Researcher: The target is arsenate reductase: MKIAFICIHNSCRSQMAEALCKKICKEVGLDLDVYSAGSDISKGINPKAIKILKQKYALDISSYKVKSFDSLPKDLDIVVGMGCGVACPNIEAKFHFDFGLEDPSDFEDKDFIKVVESLELKLKELLEKIIQGEL

The starting design is a 77-residue minibinder: QPHTPDEAVALVVRVGLEEGGRPEYRLMRRYAERMSDADLGRAAERLIAAAKDPRLEQIAWLGLVALRKEVRRRARQ

Predicted starting complex, target first:
């Protein structure tokens, strides 16, 4: 099963979603192929995303790449948008979801962490459906 | 009931600590299917408590997913 997380820049929310999803899947033995991408890859990975994931989850995403939609496989099962700021792209998938997260790129640490916690909650709601065979 | 809430939590803890081990969702489902409604509630409480340890958080969550599946299955009967 193939899942992609998308936002405009692939610098923050979708990178964190990819990393958290991979971590949870490894820890629970869920076999998913996990991707992320953006429509405008002119920015690098947000340094606060690197810092907060390392501090909160012991995840090091400093080596992750910012990737365009062309990097995505053509046979995706699930596409997840990070918020209403990404135009509904013509990325083919069996299912489409939107987590509706605020863009935390310029937030202070405490407000950034709130967005990360919302991301984890929404991610677990989706993964529970997958584990239970509802998708 | 051949399985207790403590046995289910102990299995979750052991599996969660094994690097590269596959968590036993199907085994957790088998345990849940054998529990009384009261034992399901007690197992859920213990898994919530176990999830406070970061090393166990995700595997305890997997246990809760298995218990919730069983609760929904019984509710449709």
């Amino acid at each position: 099963m193939k899942i992609a997380f998308i936002c405009i820049h692939n610098s923050c929310r979708s990178q964190m979603a990819e990393a958290l999803c991979k971590k949870i899947c490894k820890e629970v033995g869920l076999d998913l192929d996990v991707y992320s991408a953006g429509s405008d890859i002119s920015k690098g990975i947000n340094p606060k995303a690197i810092k907060i994931l390392k501090q909160k989850y012991a995840l090091d995403i400093s080596s992750y790449k910012v990737k365009s939609f062309d990097s995505l496989p053509k046979d995706l099962d699930i596409v997840v948008g990070m918020g209403c700021g990404v135009a509904c792209p013509n990325i083919e998938a069996k299912f489409h979801f939107d987590f509706g997260l605020e863009d935390p790129s310029d937030f202070e640490d405490k407000d950034f962490i709130k967005v990360v916690e919302s991301l984890e909650l929404k991610l677990k709601e989706l993964l529970e459906k997958i584990i239970q065979g509802e998708l | 009931q051949p399985h207790t809430p403590d046995e289910a939590v102990a299995l979750v803890v052991r599996v969660g600590l094994e690097e590269g081990g596959r968590p036993e969702y199907r085994l957790m489902r088998r345990y849940a299917e054998r529990m009384s409604d009261a034992d399901l509630g007690r197992a859920a409480e213990r898994l919530i408590a176990a999830a406070k340890d970061p090393r166990l958080e995700q595997i305890a969550w997997l246990g809760l997913v298995a218990l919730r599946k069983e609760v929904r299955r019984r509710a449709r009967q």

How does it sit?

Modeller: Every structure and binding outcome here comes from computation, with nothing measured. The binder's fourth helix lies against two target helices. Its W61, L62 and V65 cover a largely hydrophobic patch around target V28 and I131, flanked by polar contacts to target K124, E128 and Q132.

Researcher: Binder W61 rests against target I24, V28, K124, L127, E128 and I131. What does the mutation W61D do?

Modeller: It is predicted to diminish binding greatly, leaving no reliable pose. Aspartate probably strips away a broad nonpolar contact while placing negative charge near target E128.

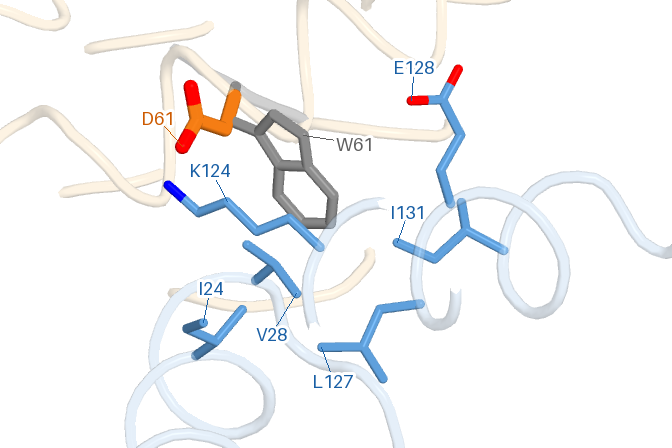
W61D overlaid on the earlier pose, with the old side chain gray, the new one orange, and target I24, V28, K124, L127, E128 and I131 blue. Each close-up shows one of several predicted models, with close polar atoms joined by dashes; the discussion ignores those that don't recur across predictions.

Researcher: Binder E57 pairs with target K124 near E120, while V65 contacts target E128, I131 and Q132. What about E57D with V65L?

Modeller: The pair comes out far behind in the prediction, with no dependable placement. Shorter aspartate may miss the lysine, or leucine may crowd its neighbours.

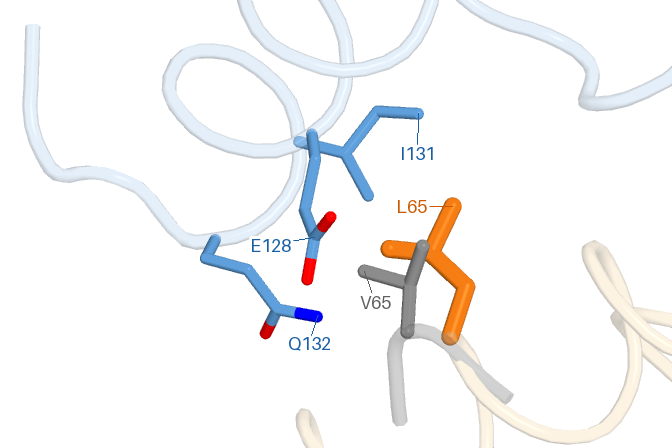
V65L beside target E128, I131 and Q132.

Researcher: The next step combines R22E and I59T. The loop arginine hydrogen-bonds to the backbone of target G29, and the isoleucine grazes target E27.

Modeller: Predicted binding falls sharply, and the pose is uncertain. Glutamate cannot donate that hydrogen bond, though threonine might also unsettle the binder's helix.

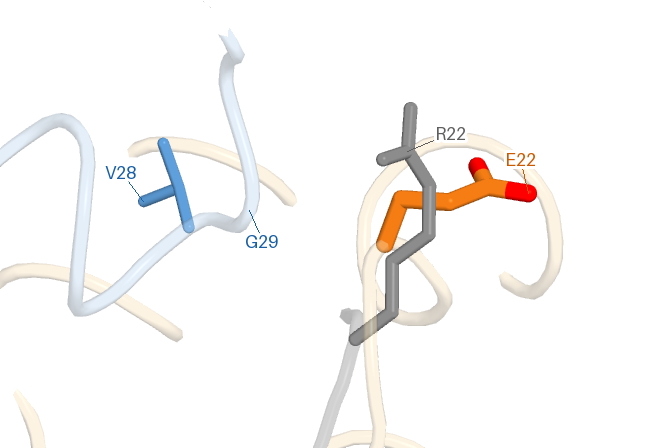
R22E overlaid on the earlier pose near target V28 and G29.

Researcher: And Y25L with Q58H? Y25, on the binder's second helix, touches target I131, while Q58 touches target E27 and hydrogen-bonds to K124.

Modeller: This comes out behind in the prediction. Histidine hydrogen-bonds to both target E27 and K124, and leucine meets target V28 instead of I131. Losing the aromatic contact may outweigh the added bond, but the two effects cannot be separated.

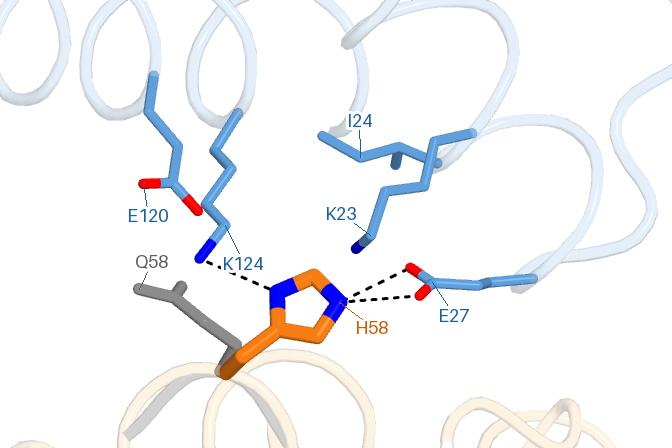
Q58H near target K23, I24, E27, E120 and K124, with the old binder overlaid on the new pose.

Researcher: What about R22P with L62F, changing the arginine bonded to target G29 and the leucine against target V28 and I131?

Modeller: Together they are predicted to diminish binding severely. No clear pose emerges. Proline cannot supply arginine's hydrogen bond, and phenylalanine may be too bulky.

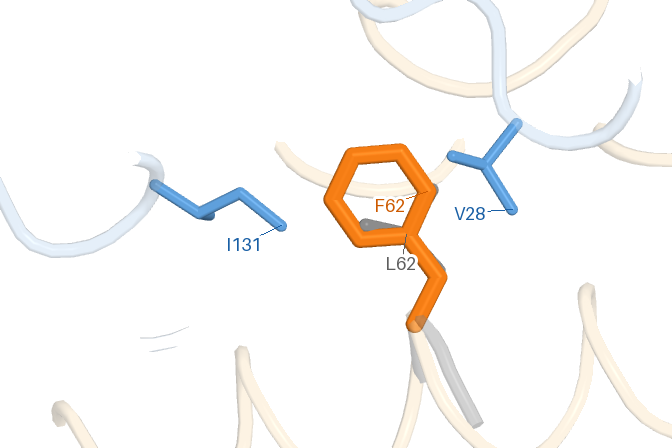
L62F beside target V28 and I131.

Researcher: Binder V65 sits among target E128, I131 and Q132. How does V65D fare?

Modeller: It lands far behind in the prediction, without a trustworthy pose. Aspartate would probably repel target E128 and make a poor partner for I131.

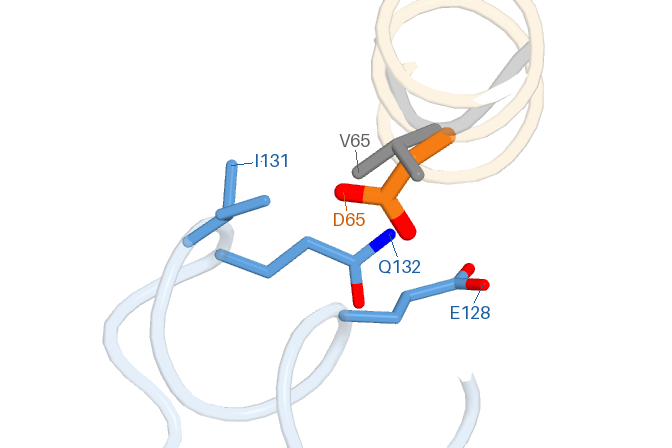
V65D overlaid on the earlier pose near target E128, I131 and Q132.

Researcher: Suppose W61Y and L62W come together, where both original residues touch target V28 and I131.

Modeller: Modelled binding drops steeply, and the placement is unresolved. Both replacements are aromatic, so shape may be the trouble, with less coverage at 61 or excess bulk at 62.

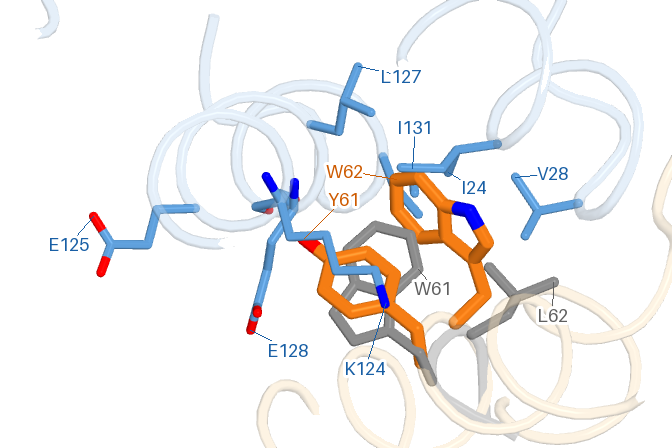
W61Y and L62W overlaid on the earlier pose near target I24, V28, K124, L127 and I131.

Researcher: Binder I59 only brushes target E27. What happens with I59L?

Modeller: It is predicted to diminish binding greatly, with no convincing pose. So faint a contact does not explain the loss.

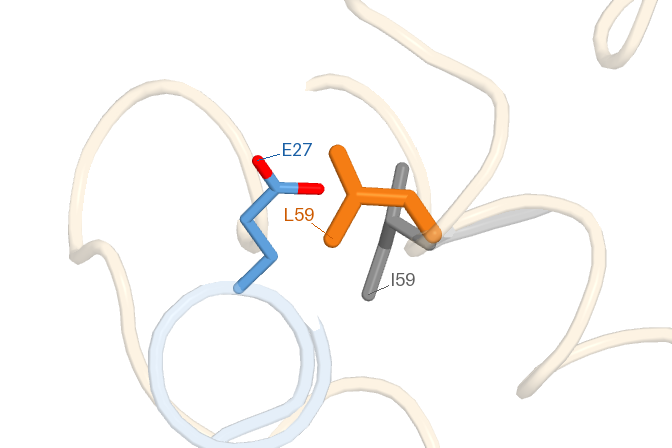
I59L overlaid on the earlier pose near target E27.

Researcher: And L62I, at the leucine touching target V28 and I131?

Modeller: That comes out behind in the prediction. Isoleucine keeps target V28 but loses I131, and binder W61 loses target V28. Branching closer to the backbone seems to disturb the shared packing.

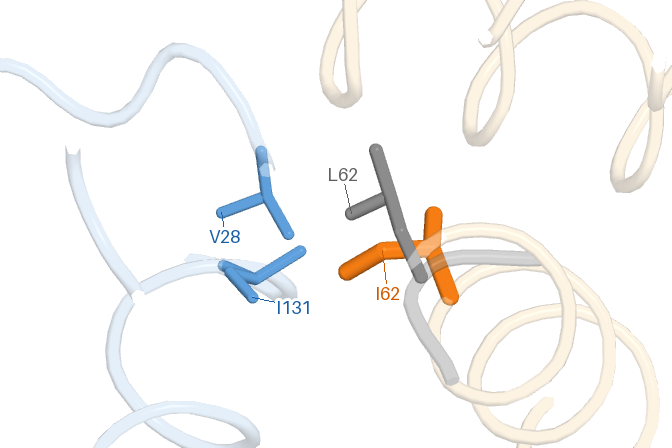
L62I beside target V28 and I131.

Researcher: V65Q revisits the valine lying against target E128, I131 and Q132. What follows?

Modeller: A large loss of predicted binding, with no settled pose. Since leucine and aspartate also appear in losing variants, this site may need something both compact and nonpolar.

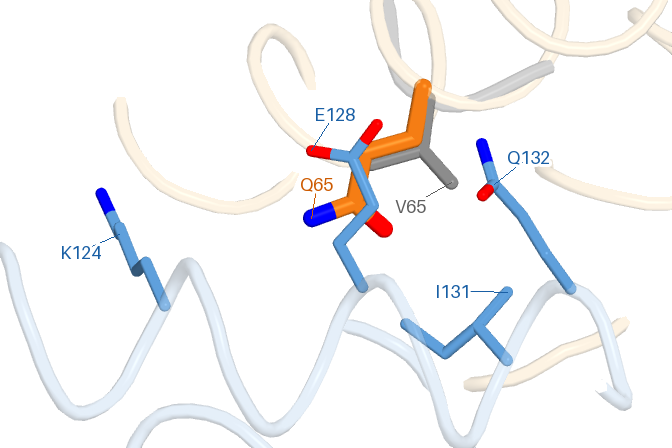
V65Q overlaid on the earlier pose near target K124, E128, I131 and Q132.

Researcher: Now P23I with K69L. The proline skims target V28, while the lysine leans on target Q132 and hydrogen-bonds to its backbone.

Modeller: The prediction puts this far behind and offers no reliable arrangement. Isoleucine might crowd the start of the binder's second helix, or the lysine's bond might matter. This step alone cannot say.

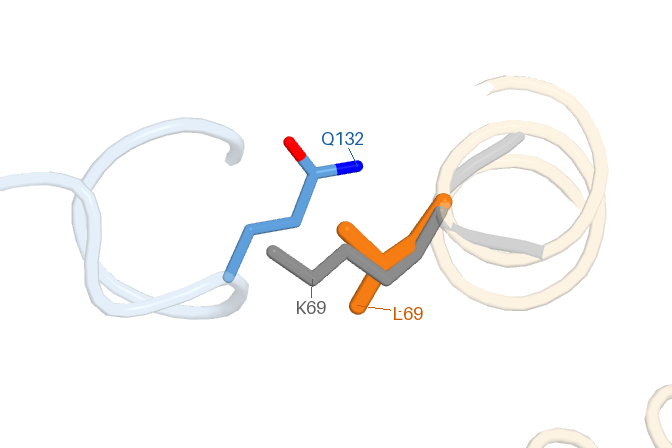
K69L overlaid on the earlier pose near target Q132.

Researcher: Binder R72 forms a salt bridge with target E128 and a hydrogen bond with Q132. What does R72V do?

Modeller: Expected binding diminishes sharply, and the pose becomes doubtful. Valine can form neither interaction, which is the likely cause.

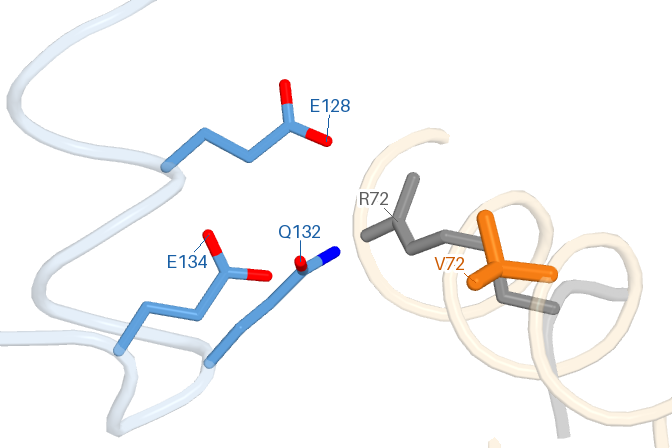
R72V beside target E128, Q132 and E134.

Researcher: What if L62R replaces the leucine covering target V28 and I131?

Modeller: It trails far behind in the prediction, with no credible placement. A long, charged side chain probably suits those hydrophobic partners poorly.

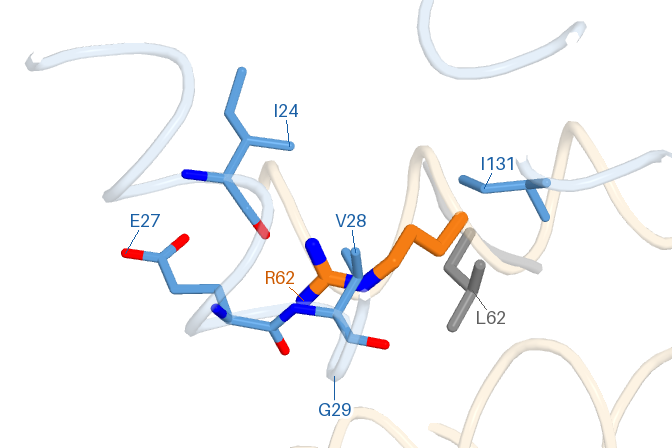
L62R overlaid on the earlier pose near target I24, E27, V28, G29 and I131.

Researcher: Take Q58I with L62Y. The glutamine contacts target E27 and K124, and the leucine target V28 and I131.

Modeller: The pair is predicted to diminish binding. The binder sits differently, with isoleucine against target E120, L121 and K124, and tyrosine touching target I24 and hydrogen-bonding to E120. These contacts apparently fail to make up for the original fit.

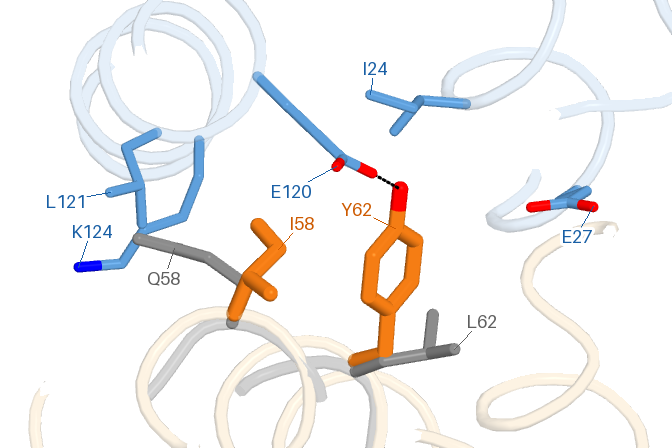
Q58I and L62Y near target I24, E27, E120, L121 and K124, with the old binder overlaid on the new pose.

Researcher: How about R22E with R68F? The first arginine bonds to target G29, and the second forms a salt bridge with target E128.

Modeller: They come out far behind in the prediction, lacking a dependable pose. Both interactions are presumably lost, and either could matter.

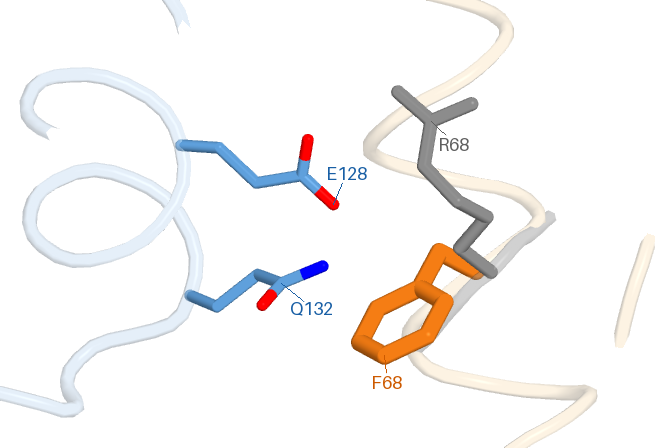
R68F overlaid on the earlier pose near target E128 and Q132.

Researcher: And Y25M with R72A, changing the tyrosine on target I131 and the arginine that reaches target E128 and Q132?

Modeller: Predicted binding is much weaker, with no clear placement. Alanine, like valine, cannot make the polar contacts at 72, though losing the tyrosine ring may contribute.

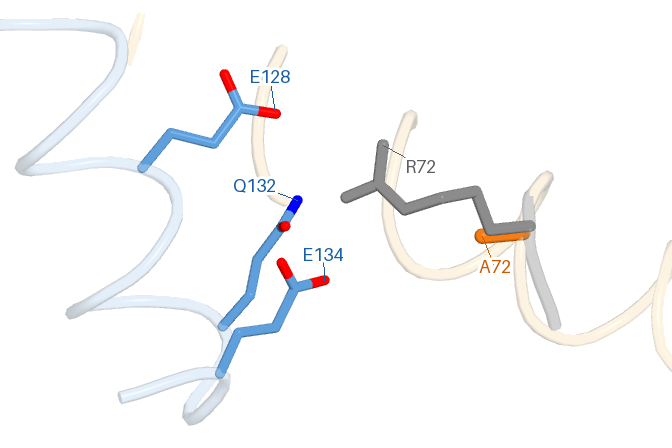
R72A overlaid on the earlier pose near target E128, Q132 and E134.

Researcher: Next is P23A with K69L. The proline lightly touches target V28, and the lysine contacts target Q132 and bonds to its backbone.

Modeller: This comes out ahead in the prediction and becomes the current lead, carrying both mutations forward. Alanine has no steady target contact, and leucine rests on target Q132 without the hydrogen bond. Binder R22 gains packing against target V28 and L30, and binder Q58 adds a hydrogen bond to target E27, although binder L62 loses target I131. The earlier P23I variant also contained K69L, so alanine suits position 23 better than isoleucine, perhaps by letting the adjacent loop settle. Which mutation drives the gain over the start remains open.

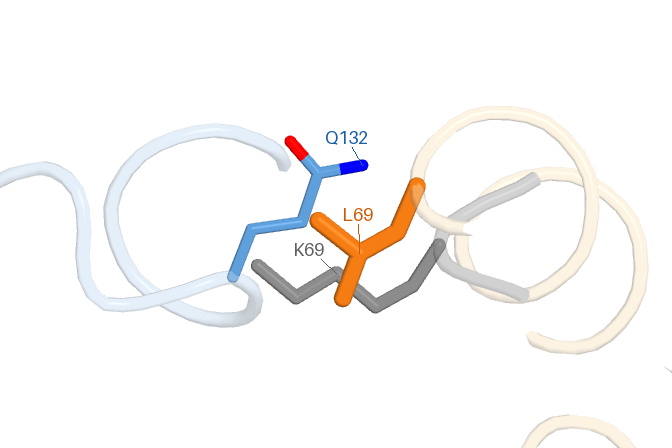
K69L beside target Q132.

Researcher: In the current lead, loop residue G21 just grazes target V28. What does G21R do?

Modeller: It is predicted to diminish binding heavily, leaving the pose uncertain. The loop may need glycine's small size or backbone freedom.

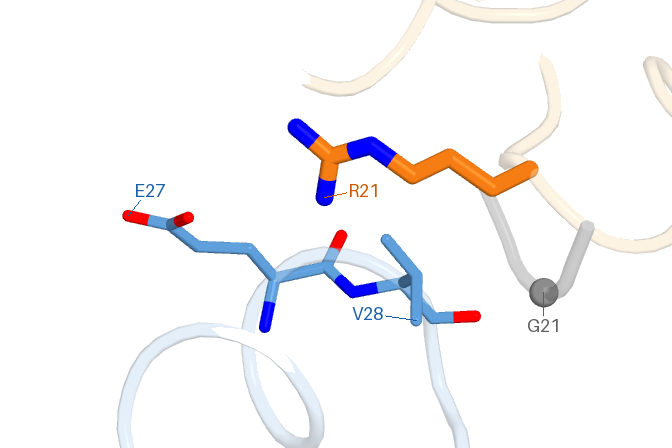
G21R overlaid on the earlier pose near target E27 and V28.

Researcher: The current lead's R72 hydrogen-bonds to target Q132, and its salt bridge is now with target E134. What about R72K?

Modeller: That is predicted to boost binding, and it is kept. Lysine retains both interactions, so the contacts do not explain the gain.

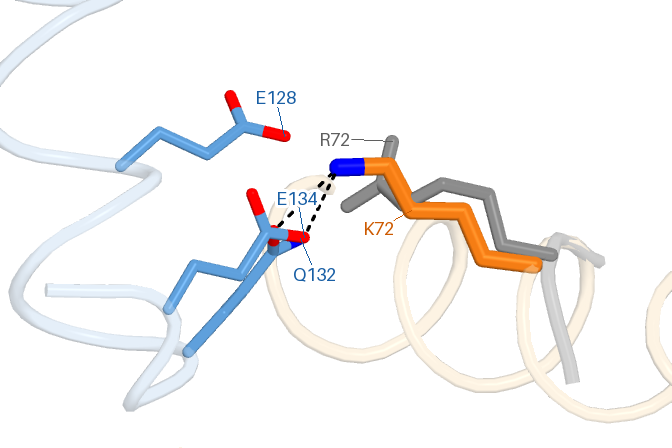
R72K beside target E128, Q132 and E134.

Researcher: Which design is best overall?

Modeller: The one carrying P23A, K69L and R72K, which comes out far ahead of the start in the prediction and has a confidently modelled interface: QPHTPDEAVALVVRVGLEEGGRAEYRLMRRYAERMSDADLGRAAERLIAAAKDPRLEQIAWLGLVALRLEVKRRARQ

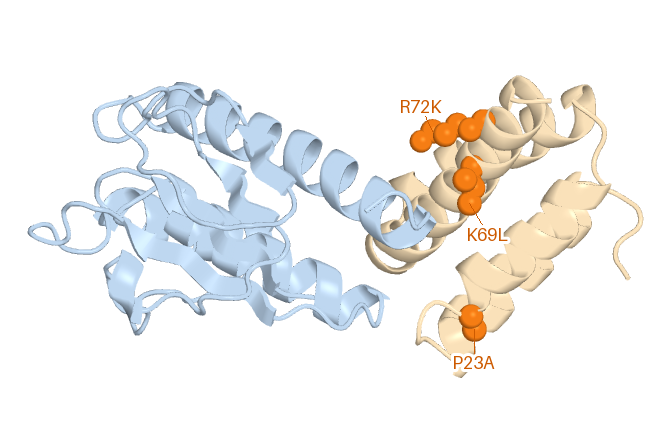
The final complex, with the target pale blue, the binder pale orange and the side chains changed by P23A, K69L and R72K as orange spheres.

Researcher: So what does this target want from a binder?

Modeller: The predictions favor a closely fitted hydrophobic centre on the binder's fourth helix: broad tryptophan at 61, leucine at 62 against target V28, and compact valine at 65 against target I131. Beside it they favor a positive side chain at 72, preferably lysine, for target Q132 and E134, and they prefer alanine at 23 paired with leucine at 69.

The best design also keeps binder E57 and Q58 facing target K124, R68 facing target E128, Y25 on target I131, and R22 along target V28 to L30. Those five change only in paired mutations, so their individual worth is less certain.

The predictions argue against charge or extra bulk in the centre, short nonpolar residues at 72, and arginine in place of the binder's G21. Even exchanging leucine and isoleucine at 59 or 62 diminishes predicted binding, so shape appears to matter alongside hydrophobicity.